Side-chain replacements in a minibinder against NHP2-like protein 1

The target was NHP2-like protein 1: MASSKIRQNTCIRREDSNTSSIMSETEVNPKAYPLADATLSKTILDLVQQASNYKQLRKGANESTKTLNRGISEFIVMAADAEPLEIILHLPLLCEDKNVPYVFVRSKQALGRACGVSRPIIATSVTIKEGSQLKPQIQSVQMAIERLLV

The starting design was an 84-residue minibinder: NEVIRELRKFEKNPMFRESVKKLIELVKKAEKSREELVMLMYEARKFSREVKRIGSEEEVKLSKEMFKIIKKYRKEQLEKFANQ

The site had two neighbouring parts. One was a target helix bearing Q139, Q142, M143, E146, R147 and L149, followed by the terminal V150. The other centred on target N99, in a loop just beyond the helical E96, D97 and K98, with G71, S73 and E74 nearby. The binder met this surface with its third and fourth helices. All structures and binding outcomes described here were computed, and none was measured. Each step was made on the working design, meaning the best one so far, and compared with it.

1. The first replacement was Y to Q at position 42, in binder helix 3, where the tyrosine lay against target Q139, Q142 and M143. The variant was predicted to bind far less tightly than the starting design and was set aside. It could not be placed reliably on the target. Glutamine probably offered too little surface to stand in for a broad ring lying across the target helix.

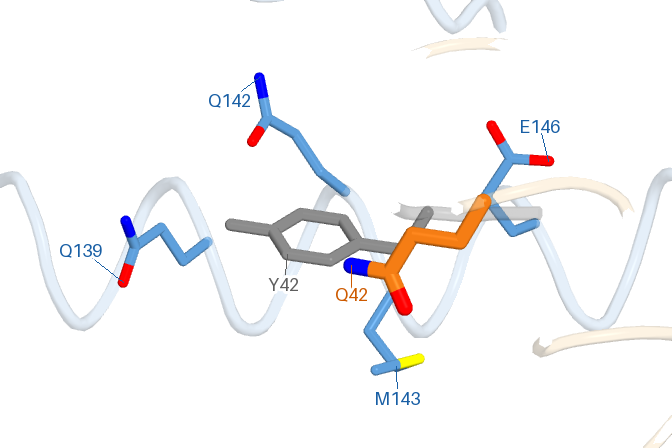
Y to Q at position 42, with the old side chain in gray, the new one in orange, and target Q139, Q142, M143 and E146 in blue. In every panel, a dashed line is a polar contact in that particular model; only those that persist from model to model count as bonds in the text.

2. This step combined R to L at position 34 with Y to Q at position 42. Binder R34, also in helix 3, only grazed target V150, while Y42 covered the patch around target M143. Following both replacements, modelled binding was much weaker, and neither was kept. Again no dependable bound arrangement emerged. The leucine evidently did not make up for the missing ring, although its own effect could not be separated.

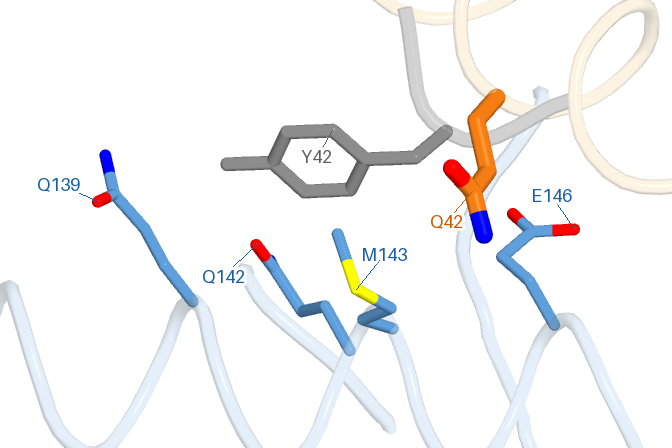
Y to Q at position 42, beside target Q139, Q142, M143 and E146.

3. Next came R to M at position 49 in helix 3. The arginine hydrogen-bonded to the backbone of target S73, formed a salt bridge with target E74 and rested on target N99. Judged against the starting design, the replacement greatly diminished predicted binding, so arginine stayed. Methionine made only glancing contact with target S73 and N99. It has much of arginine's length but lacks the charged, hydrogen-bonding tip that this polar patch seemed to need.

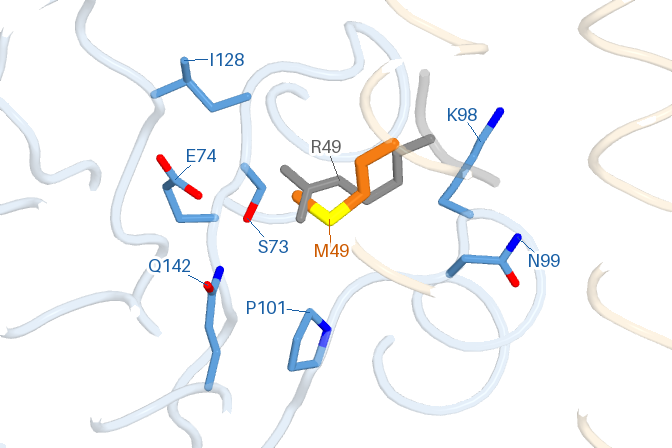
R to M at position 49, with target residues including S73, E74 and N99.

4. The replacement Y to R at position 42 exchanged the ring on target Q139, Q142 and M143 for a long, positive side chain. This variant was expected to bind far less tightly than the starting design and was dropped. Its position on the target was too uncertain to assign contacts. Arginine's flexibility and charge may both have been liabilities beside the target methionine.

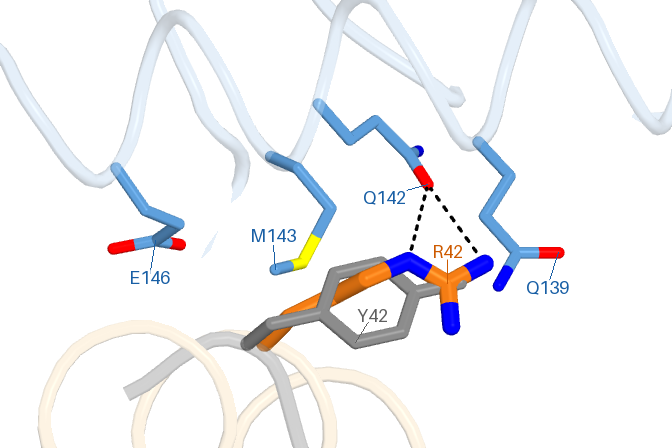
Y to R at position 42, facing target Q139, Q142, M143 and E146.

5. In helix 4, F to T at position 67 replaced a phenylalanine that leaned on target N99. Following this change, the binder was predicted to bind more strongly, and it became the working design. T67 hydrogen-bonded to target N99, as did binder R45, which also gained a salt bridge with target E96 and left target P101. Binder R49 moved its backbone hydrogen bond from target S73 to N99. Removing a bulky ring plausibly let these side chains settle around the asparagine, so the smaller size may have mattered more than the hydroxyl.

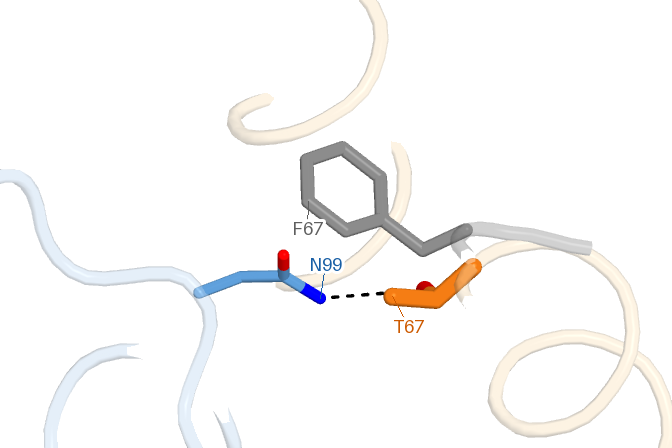
F to T at position 67, next to target N99.

6. The replacement I to V at position 24 shortened a helix 2 residue that had no persistent contact with the target. Judged against the working design, it conferred essentially no change in computed binding and was not carried forward. Valine likewise stayed clear of the target, and the binder presumably absorbed the loss of one carbon without disturbing its binding face.

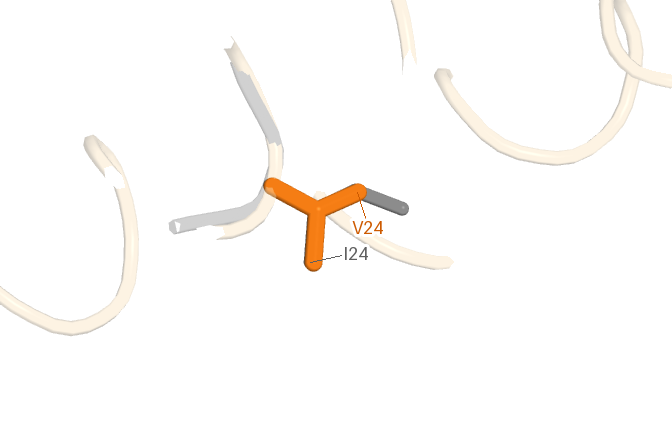
I to V at position 24, with no target residue near enough to be drawn.

7. This step made Y to L at position 42, where the tyrosine now sat on target Q142 and M143. The variant was predicted to bind far less tightly than the working design and was discarded. Leucine reached target M143 but not Q142, and binder R45 shifted toward target P101, giving up its polar bonds to target E96 and N99. Hydrophobicity alone appeared insufficient, since a short, branched side chain cannot span what a flat ring does.

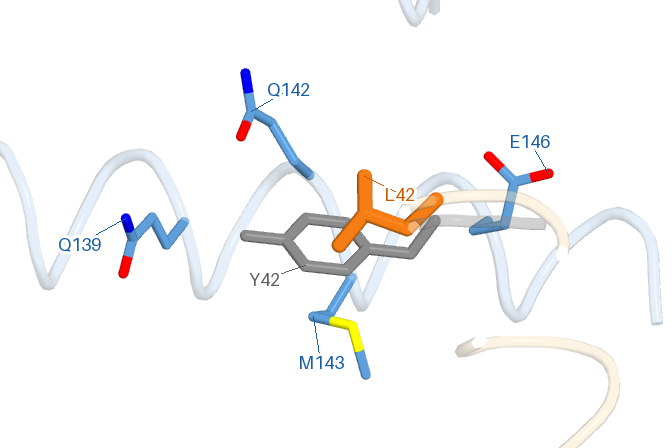
Y to L at position 42, with target Q139, Q142, M143 and E146.

8. The same contact with target Q142 and M143 was altered by Y to K at position 42. Following the replacement, modelled binding was much weaker, and tyrosine was retained. The lysine variant had no trustworthy placement on the target. With polar, aliphatic and positive side chains all faring badly, the likeliest explanation was a need for tyrosine's shape and aromatic surface.

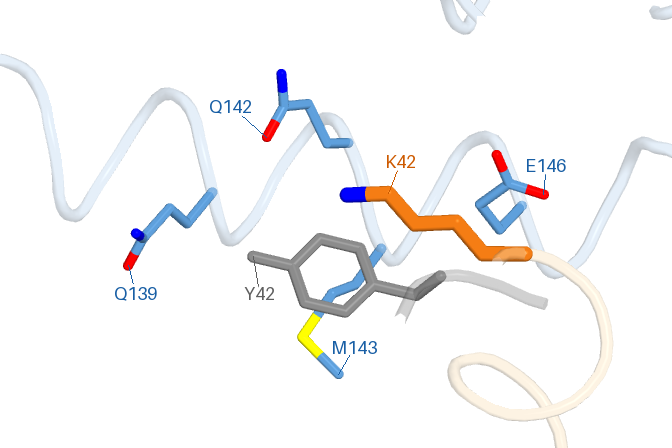
Y to K at position 42, opposite target Q139, Q142, M143 and E146.

9. The replacement R to K at position 49 preserved the charge of a residue that lay against target N99 and hydrogen-bonded to its backbone. Relative to the working design, it sharply diminished predicted binding and was not kept. Lysine formed a salt bridge with target E74 instead. Binder S48 lost its packing against target N99 and T67 its hydrogen bond there, although R45 found that residue's backbone. Charge was apparently not enough, and the loop probably needed the reach and hydrogen-bonding geometry of arginine's guanidinium group.

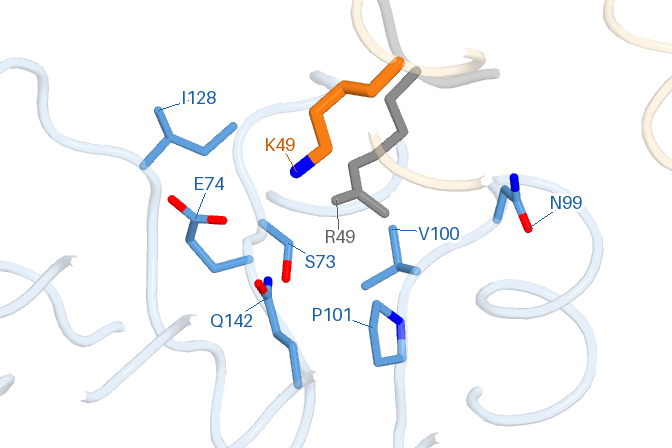
R to K at position 49, among target residues including S73, E74, N99 and V100.

10. Earlier along helix 3, E to H at position 35 replaced a glutamate that formed a salt bridge with target R147. The variant was expected to bind far less tightly than the working design, so glutamate stayed. Histidine made no lasting target contact, and among other shifts binder R34 came away from target V150. A mostly neutral ring is a poor partner for arginine, and the ion pair had probably secured this end of the helix.

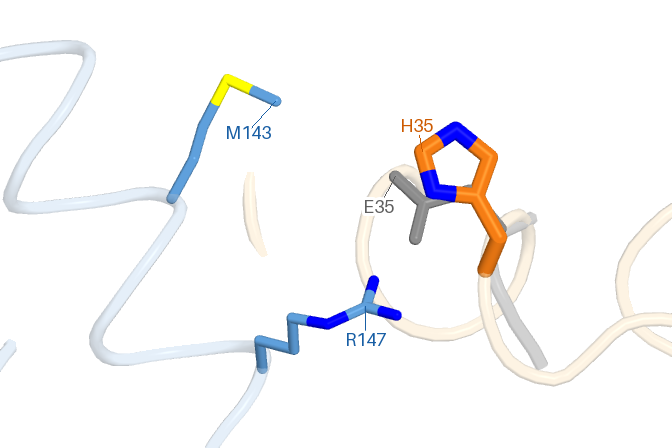
E to H at position 35, near target M143 and R147.

11. In helix 4, L to R at position 78 replaced a leucine touching target V150. Following the change, the binder was predicted to bind more strongly, and this became the working design. Arginine kept that contact and added a hydrogen bond to the backbone of target L149, on which binder R74 now also rested. Elsewhere, binder R45 traded polar bonds for packing on target V100 and P101, and binder S48 lost its hydrogen bond to target N99. Leucine may simply have fitted the target's chain end less comfortably, as these shifts did not single out the new bond as the cause.

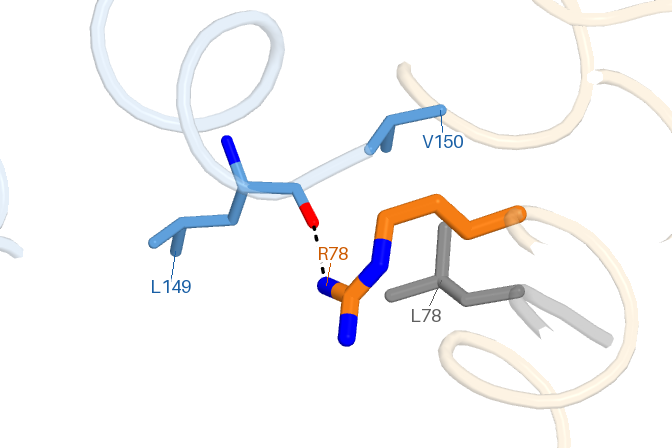
L to R at position 78, beside target L149 and V150.

12. This step paired K to I at position 52 with R to T at position 78. Binder K52, in helix 3, sat near the like charge of target K98, while R78 engaged target L149 and V150. Judged against the working design, the pair left predicted binding about the same and was not adopted. Isoleucine made no regular target contact, T78 kept only the contact with target V150, and T67 hydrogen-bonded to target N99. Either both replacements were nearly neutral, or relief of charge repulsion offset a small loss.

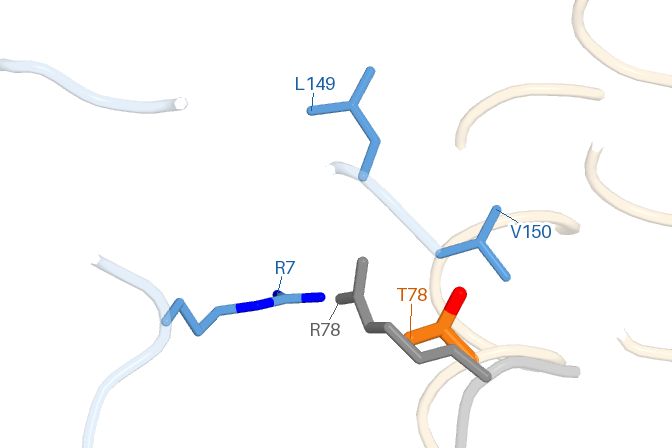
R to T at position 78, with target R7, L149 and V150.

13. Made alone, R to V at position 78 replaced the arginine that touched target V150 and bonded to the backbone of target L149. The variant was predicted to bind about as well as the working design, which kept R78. Valine still lay against target V150 but made no hydrogen bond. That bond therefore looked dispensable, and the contacts did not explain why leucine had done worse.

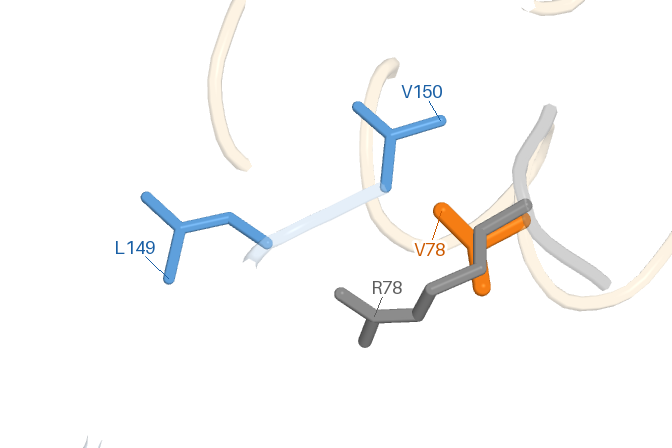
R to V at position 78, next to target L149 and V150.

14. Two helix 3 replacements came together, V to A at position 38 and K to F at position 52. The valine touched target M143, E146, R147 and V150, and the lysine lay near target K98. Following both, computed binding was stronger, and the pair entered the working design. A38 kept all those contacts except target M143, while F52 settled on target G71 and K98. Binder R34 gained a hydrogen bond to the backbone of target V150, and binder E35 and M41 packed against target R147 and E146, respectively. Alanine may have let the helices approach, and phenylalanine may have turned repulsion into packing, but neither was tested alone.

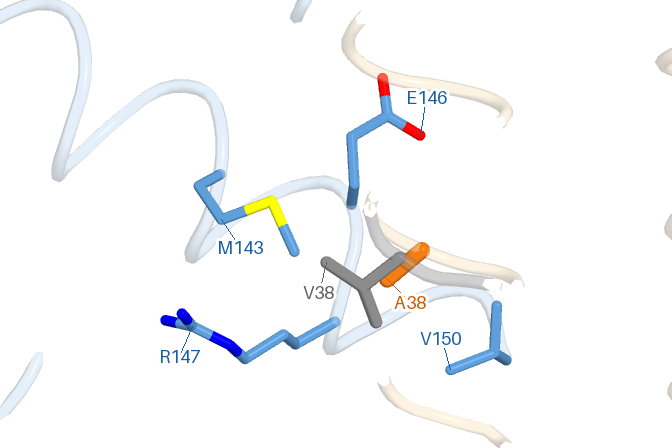
V to A at position 38, facing target M143, E146, R147 and V150.

15. The replacement R to A at position 45 truncated a helix 3 arginine that formed salt bridges with target E96 and E146 and touched target N99. Against the working design, it conferred no appreciable change in predicted binding and was not kept. Alanine retained only the N99 contact, while binder K64 and R74 stopped packing on target D97 and L149, respectively. The salt bridges perhaps earned little more than the cost of desolvating and ordering the arginine.

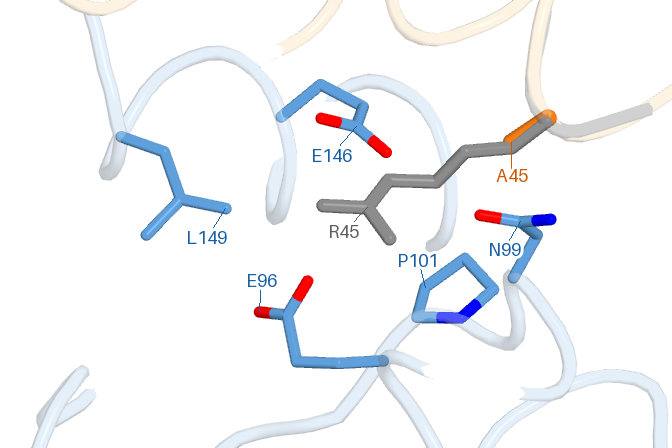
R to A at position 45, with target residues including E96, N99 and E146.

16. Here M to F at position 39 accompanied R to A at position 74. Binder M39, in helix 3, touched target M143, and binder R74, in helix 4, paired with target E146 while lying across target L149 and V150. The variant was expected to bind about as well as the working design, which stayed unchanged. F39 still met target M143, A74 had no sustained target contact, and T67 slipped off target N99. The arginine seemed expendable, unless the larger ring compensated for its loss.

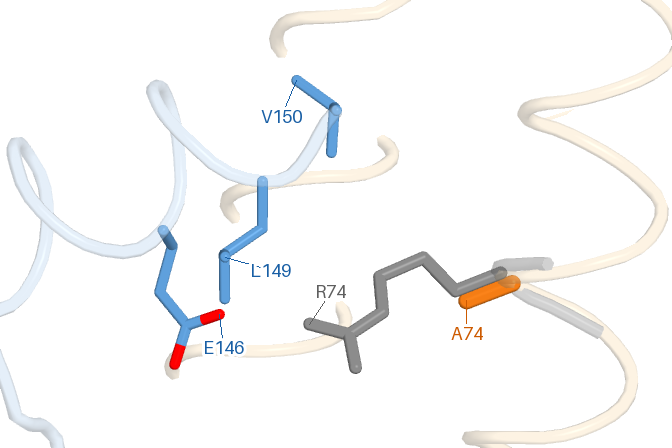
R to A at position 74, near target E146, L149 and V150.

17. This step combined R to M at position 45 with T to L at position 67. Both old residues touched target N99, and the arginine also bridged target E96 and E146. Following the replacements, modelled binding was about as strong as before, and neither was adopted. M45 spread over target N99, V100, P101 and E146, and L67 stayed against target N99. Binder Y42 reached target Q139, while K64 and R74 lost the same packing as in step 15. Nonpolar contact apparently served about as well as polar side chains at these two positions.

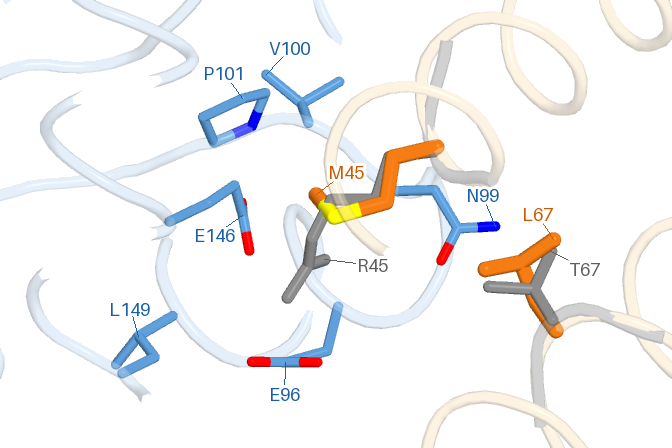
R to M at position 45 and T to L at position 67, with target E96, N99, V100, P101, E146 and L149.

The best design overall was the one from step 14: NEVIRELRKFEKNPMFRESVKKLIELVKKAEKSREELAMLMYEARKFSREVFRIGSEEEVKLSKEMTKIIKKYRKEQREKFANQ

It carried V to A at position 38, K to F at position 52, F to T at position 67 and L to R at position 78. It was predicted to bind far better than the start, and its interface was modelled with confidence.

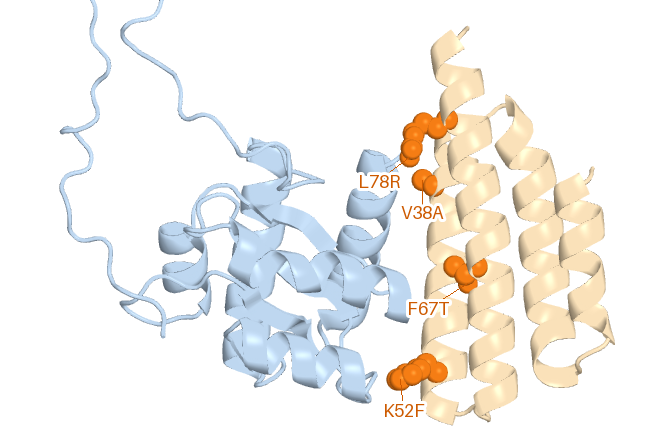
The whole final complex, with the target in pale blue, the binder in pale orange and the side chains that differ from the start as orange spheres.

The predictions favored three anchors on binder helix 3: glutamate at 35 to pair with target R147, tyrosine at 42 to cover target Q142 and M143, and arginine at 49 to hydrogen-bond to the target backbone at N99. Every replacement tried at these positions cost heavily in predicted binding, even lysine for arginine. Around the anchors, the models preferred something smaller than phenylalanine at 67, and alanine at 38 together with phenylalanine at 52. At 78, arginine did better than leucine, and valine served about as well as arginine.

Position 45 was permissive despite its salt bridges, as were 39 and 74 when changed together, so a well-connected residue was not necessarily an essential one. On these predictions, a binder for this target should avoid crowding target N99 with a ring at 67 and, above all, avoid giving up the acid at 35, the aromatic ring at 42 or the guanidinium group at 49.